# A minibinder interface with the toxin RelE

The target was the addiction module toxin RelE from Gammaproteobacteria.

Target sequence: MRLLHFIETTVFTKQITNLLIDDSYSDFQSFLSENPEVGDLIPGTGGVRKVRWVLPNTGKGKRGGIRVLYYYLDEFGIFYMLSVYAKSNTINISDKDKNRLKQVILAIKKAHNG

Starting minibinder sequence: MSRITVERRRSSNGNLRIVVRVRKGESPEASLSKPAGEVTIEESSLDELVSRAIRAIKRMAPELSEEQLAEIAERLRETIRGGLARSQTFLFLE

Nothing was measured in a laboratory: the structures were predicted, and each effect was judged by the prediction's interface score.

## Helix 2 and the pairing strand

Round 1 made p.Gln68Glu in helix 2 of the binder, where glutamine had only grazed the target's Met1. The variant was superior by the score and became the parent, the design on which further mutations were made. Glu68 rested against Met1, perhaps drawn by the positive charge of the target's amino terminus.

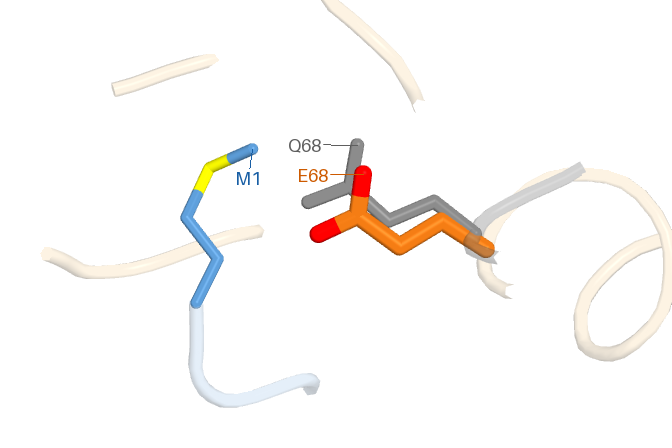
The p.Gln68Glu site beside target Met1, with the old side chain gray, the new one orange and the target blue. The close-ups each come from a single predicted structure, whose polar contacts are dashed; the description keeps to bonds found in a majority of the models.

Round 2 combined p.Ser31Tyr, at a loop position without a lasting contact, with p.Thr89Leu in strand 4. Thr89 had paired backbones with target Phe6, lain against Phe6 and Gln29, and hydrogen-bonded to Gln29. The result was far inferior by the score and was dropped. No reliable pose emerged. Leucine lacks threonine's hydroxyl, a plausible cost, but neither mutation could be singled out.

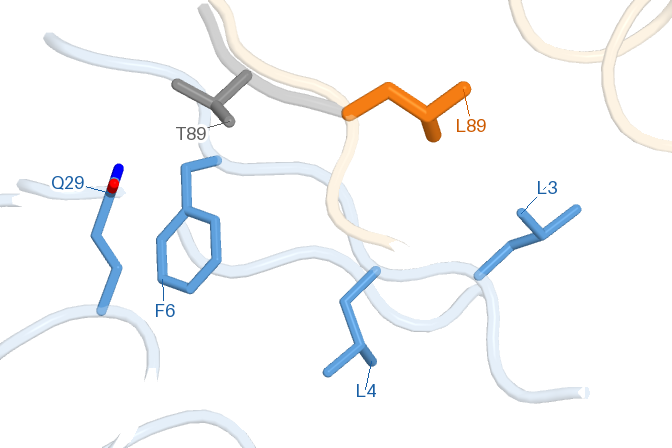
The p.Thr89Leu site with target Leu3, Leu4, Phe6 and Gln29.

In round 3, p.Ser87Arg replaced a strand 4 serine that had touched target Glu8 and shared a backbone hydrogen bond with it. Superior by the score, this variant became the parent. Arg87 preserved the pairing, formed a salt bridge with Glu8 and reached target Thr13. Its length and positive charge probably both suited this acidic site.

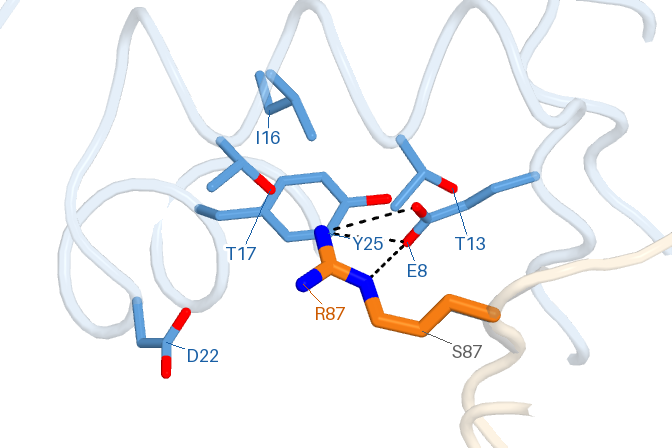
The p.Ser87Arg site with target residues including Glu8 and Thr13.

Round 4 tested p.Gln88Arg at the next position, where glutamine had hydrogen-bonded to target His5. By the score it was far inferior, and the parent stood. Arg88 merely brushed target Phe6 and Ile7, and both it and binder Arg75 were left without a bond to His5. A second long, positive side chain may have disturbed Arg75.

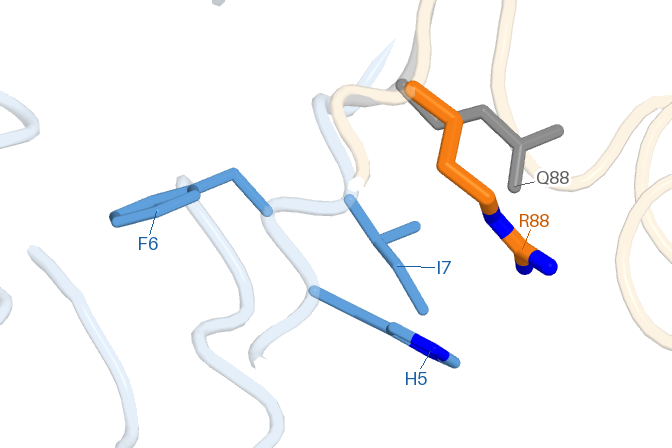
The p.Gln88Arg site with target His5, Phe6 and Ile7.

Round 5 joined p.Gln88Val to p.Thr89Glu, changing the residues that had bonded to target His5 and Gln29, respectively. The pair proved far inferior by the score and was discarded. Val88 lay against target Ile7 but could not bond to His5. Glu89 still bonded to Gln29, yet brought its negative charge near target Glu8. Either the missing bond or the repulsion could have been responsible.

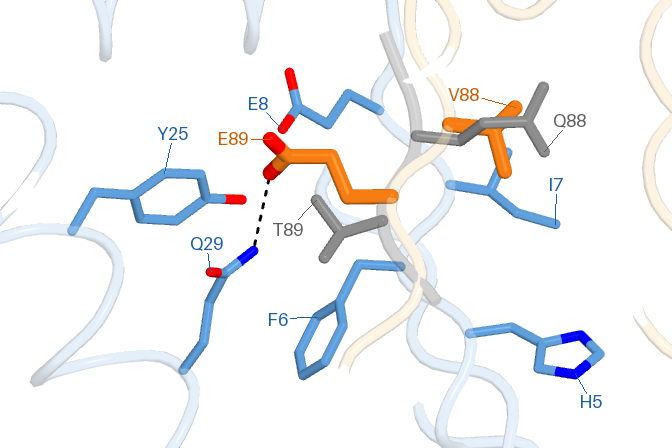
The p.Gln88Val and p.Thr89Glu sites with target residues including His5, Ile7, Glu8 and Gln29.

## Toward the ends of the pairing strand

Round 6 introduced p.Leu91Phe in strand 4, where leucine had paired backbones with target Leu4 and leaned on Phe6. The score was essentially unchanged, so leucine stayed. Phe91 kept both contacts and also reached target Gln29, suggesting room for a ring but little reward for one.

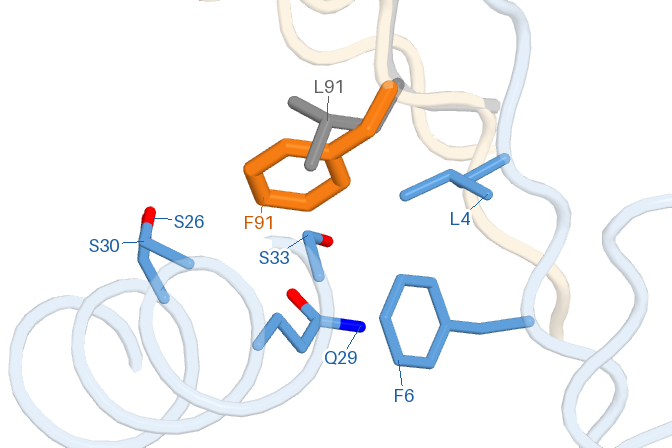
The p.Leu91Phe site with target residues including Leu4, Phe6 and Gln29.

Round 7 made p.Arg3Ser and p.Leu93Glu. Arg3, in strand 1, had touched target Ser26 and bonded to Gln29; Leu93, in strand 4, had paired with target Arg2 and contacted Arg2 and Leu4. The variant was comparable by the score and was not adopted. Ser3 made no lasting contact, and Glu93 touched only target Met1. The lost contacts appeared dispensable, although small gains elsewhere may have compensated.

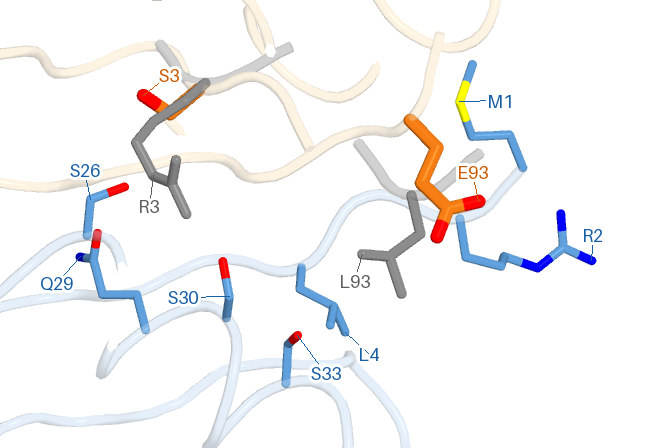
The p.Arg3Ser and p.Leu93Glu sites with target residues including Met1, Arg2, Ser26 and Gln29.

In round 8, p.Arg87Trp replaced the arginine that had formed a salt bridge with target Glu8 and touched Thr13. Tryptophan was far inferior by the score, and arginine remained. Trp87 retained the backbone bond and the packing, but the salt bridge disappeared, as did one between binder Arg23 and target Asp23. Bulk apparently could not substitute for charge.

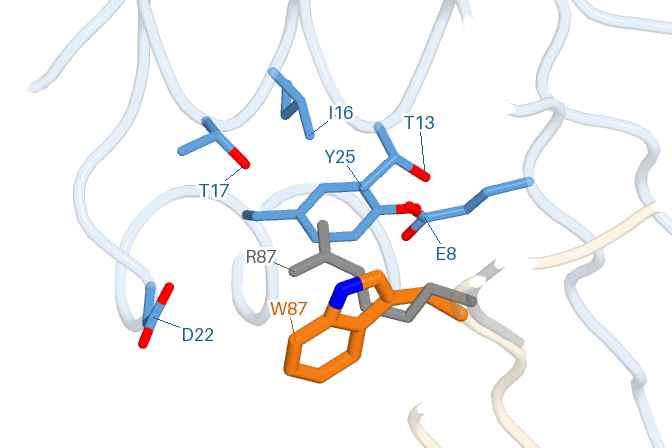
The p.Arg87Trp site with target residues including Glu8 and Thr13.

## Helix 2 against target His5

Round 9 made p.Arg75Phe in helix 2. Arg75 had lain across target Leu3 and His5, hydrogen-bonding to His5 and the backbone of Phe76. The mutation was inferior by the score and was not kept. Phe75 packed against target His5 and Ile78, which probably failed to repay two hydrogen bonds that its ring could not make.

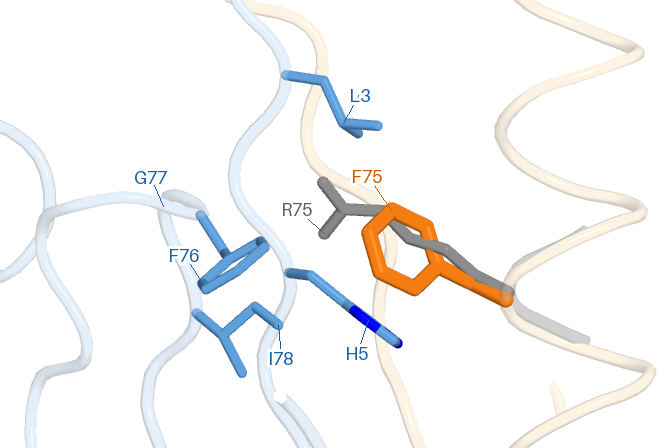
The p.Arg75Phe site with target Leu3, His5, Phe76, Gly77 and Ile78.

Round 10 changed the same arginine with p.Arg75Thr and added p.Leu91Val at the leucine beside target Leu4 and Phe6. Far inferior by the score, the pair was set aside. Val91 kept leucine's contacts. Thr75 bonded to target His5 and touched Ile7 but no longer reached Leu3 or Phe76, and binder Gln88 lost its His5 bond. This pointed toward the shortening at position 75 without isolating it.

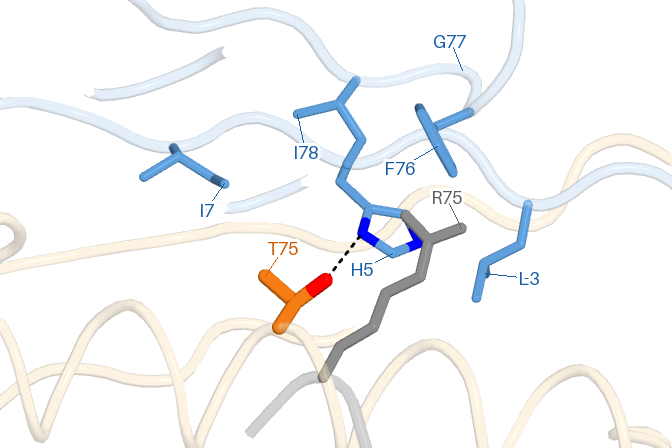
The p.Arg75Thr site with target residues including His5, Ile7 and Phe76.

## The side facing target Ser26 to Ser33

Round 11 paired p.Arg3Leu with p.Leu91Ala, replacing side chains that had met target Ser26 and Gln29 in the first case and Phe6 in the second. The variant scored level with the parent, which was retained. The binder's new Leu3 touched Ser26, while Ala91 lost Phe6 but still paired with target Leu4. The backbone at position 91 seemed to matter more than its side chain.

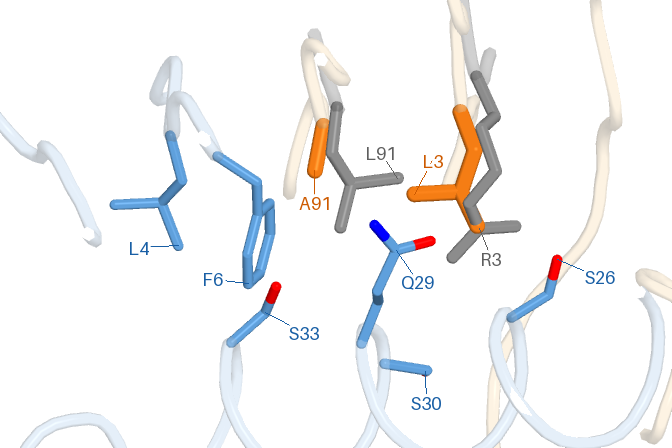
The p.Arg3Leu and p.Leu91Ala sites with target residues including Leu4, Phe6 and Ser26.

In round 12, p.Pro28Ser altered a loop proline that had just skimmed target Asp27. The score scarcely moved, and proline stayed. Ser28 found no regular partner, although binder Ser27 bonded to target Ser30. The proline probably contributed little to recognition.

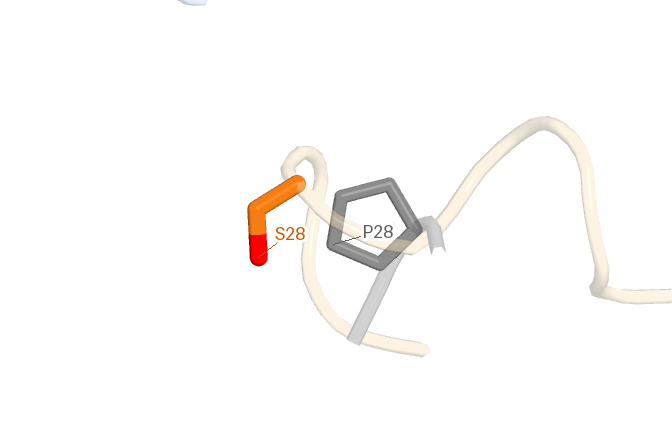
The p.Pro28Ser site, with the old binder overlaid on the new pose and no target residue near enough to draw.

Round 13 examined p.Leu93Arg, where leucine had paired with target Arg2 and touched Arg2 and Leu4. It was equivalent by the score and was not carried forward. Arg93 maintained the backbone bond and the Leu4 contact, its hydrocarbon stem presumably standing in for leucine.

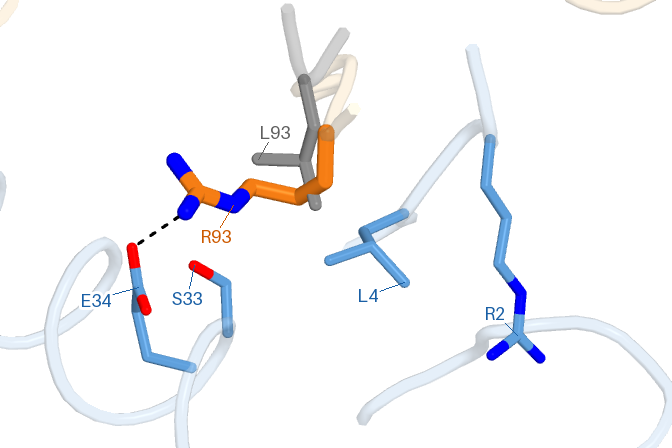
The p.Leu93Arg site with target Arg2, Leu4, Ser33 and Glu34.

## The target's first strand and the binder's loops

Round 14 combined p.Ile80Leu, at a helix 2 position with no persistent target contact, and p.Gln88Thr, at the glutamine bonded to target His5. The score was about the same, leaving the parent in place. Leu80 stayed out of contact, while Thr88 bonded to His5 and the backbone of target Phe6. A compact polar residue seemed able to do glutamine's job.

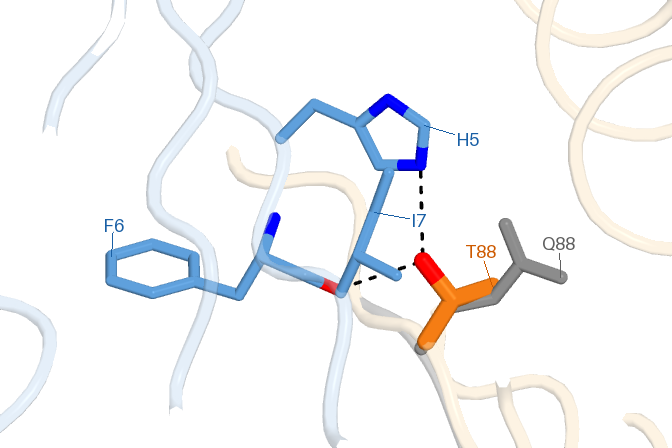
The p.Gln88Thr site with target His5, Phe6 and Ile7.

Round 15 brought p.Arg75Phe together with p.Phe90Asp in strand 4. Both original residues had covered target Leu3 and His5, with Arg75 also bonding to His5 and Phe76. This design was far inferior by the score and was rejected. It yielded no dependable pose. Since p.Arg75Phe alone had cost less, p.Phe90Asp likely added harm by putting a charge against nonpolar Leu3.

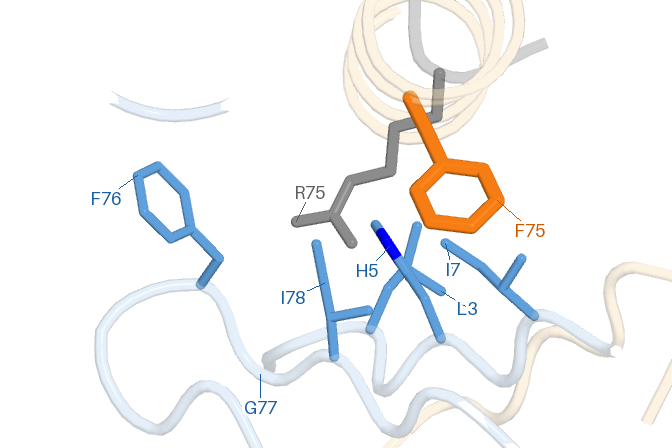
The p.Arg75Phe site with target residues including Leu3, His5 and Phe76.

Round 16 made p.Ser2Ile in strand 1 and p.Ala85Val in the loop before strand 4. Ser2 had lacked a stable contact, and Ala85 had only grazed target Ile7 and Glu8. The pair was superior by the score and entered the parent. Ile2 settled against target Met1 and Val85 against Ile7, while binder Glu68 bonded to the Met1 backbone. Added nonpolar packing probably helped, though the credit could not be divided.

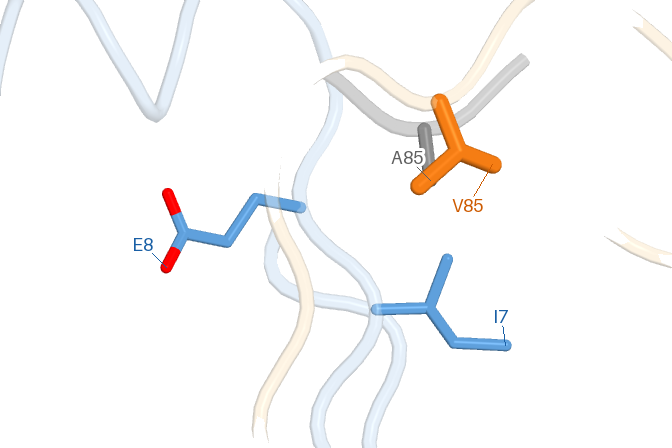
The p.Ala85Val site with target Ile7 and Glu8.

Round 17 applied p.Gln88Arg to this parent, in which glutamine still bonded to target His5. The outcome was inferior by the score, and glutamine stayed. This time Arg88 bonded to His5 and touched target Ile7, but binder Arg75 lost its bonds to His5 and Phe76. Competition between the two arginines would fit both tests of this mutation.

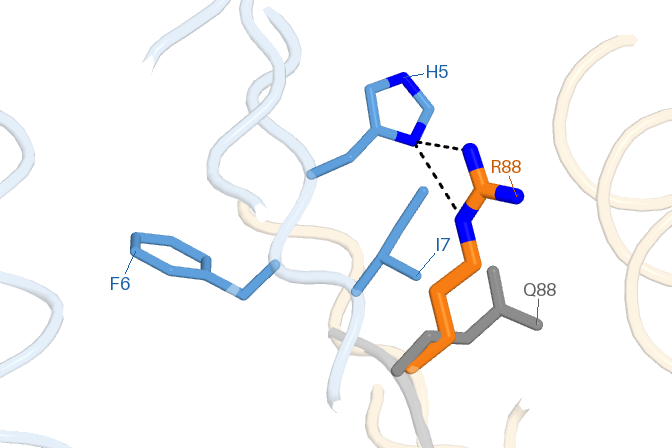
The p.Gln88Arg site with target His5, Phe6 and Ile7.

In round 18, p.Glu68Gln and p.Arg87Ser restored two starting residues. Glu68 had bonded to target Met1, and Arg87 had engaged Glu8 and Thr13. The double reversion was inferior by the score and was not retained. Gln68 hardly reached Met1, Ser87 kept only its backbone bond, and salt bridges to target Asp22 and Asp23 vanished elsewhere. The result agreed with the separate benefits of the two charges in rounds 1 and 3.

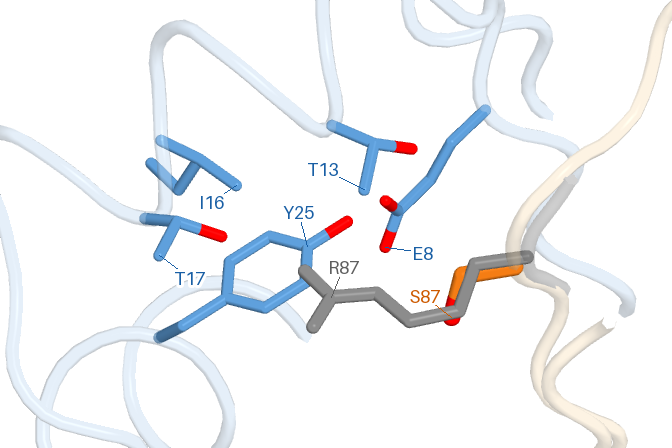
The p.Arg87Ser site with target residues including Glu8 and Thr13.

Round 19 tested p.Leu32Phe at a loop position with no sustained target contact in the parent. The two designs were alike by the score, and leucine remained. Phe32 made no lasting contact either, which probably explained the indifference.

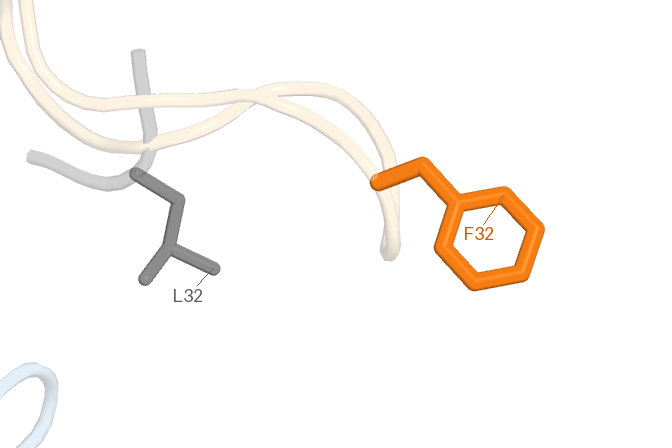
The p.Leu32Phe site, with the old binder overlaid on the new pose and no target residue near enough to draw.

## The interface as a whole

The best design was that of round 16, carrying p.Ser2Ile, p.Gln68Glu, p.Ala85Val and p.Ser87Arg. It was far superior to the start by the score, and its interface was predicted with confidence.

Final sequence: MIRITVERRRSSNGNLRIVVRVRKGESPEASLSKPAGEVTIEESSLDELVSRAIRAIKRMAPELSEEELAEIAERLRETIRGGLVRRQTFLFLE

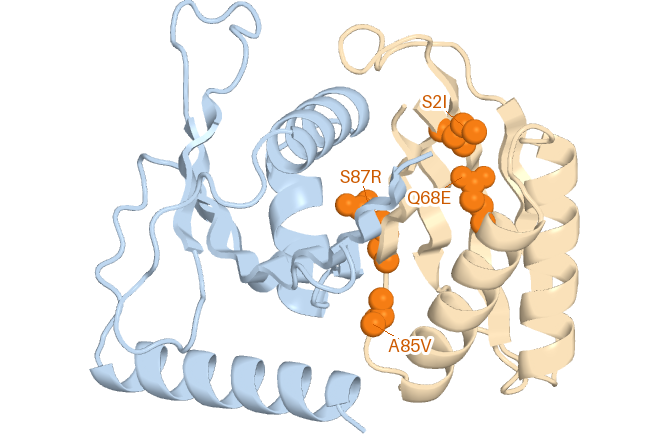
The final complex, with the target pale blue, the binder pale orange and side chains that differ from the start as orange spheres.

The predictions favored a binder whose strand 4 paired with the target's first strand, joining binder positions 87, 89, 91 and 93 to target Glu8, Phe6, Leu4 and Arg2. On that frame they preferred a long, positive side chain at 87, opposite Glu8. Around target His5 they favored arginine at 75, able to reach the Phe76 backbone, and a neutral hydrogen-bonding residue such as glutamine or threonine at 88. Glutamate at 68 helped near target Met1, and nonpolar residues at 2 and 85, tested only together, were favored against Met1 and Ile7. The binder's small, polar Thr89 and aromatic Phe90 seemed worth preserving, although each was changed only alongside another mutation.

Binder positions 3, 28, 32, 80, 91 and 93 tolerated replacements without gain. The predictions argued against tryptophan at 87, arginine at 88 and the loss of Arg75, and less certainly against acidic residues at 89, near target Glu8, and at 90, against target Leu3.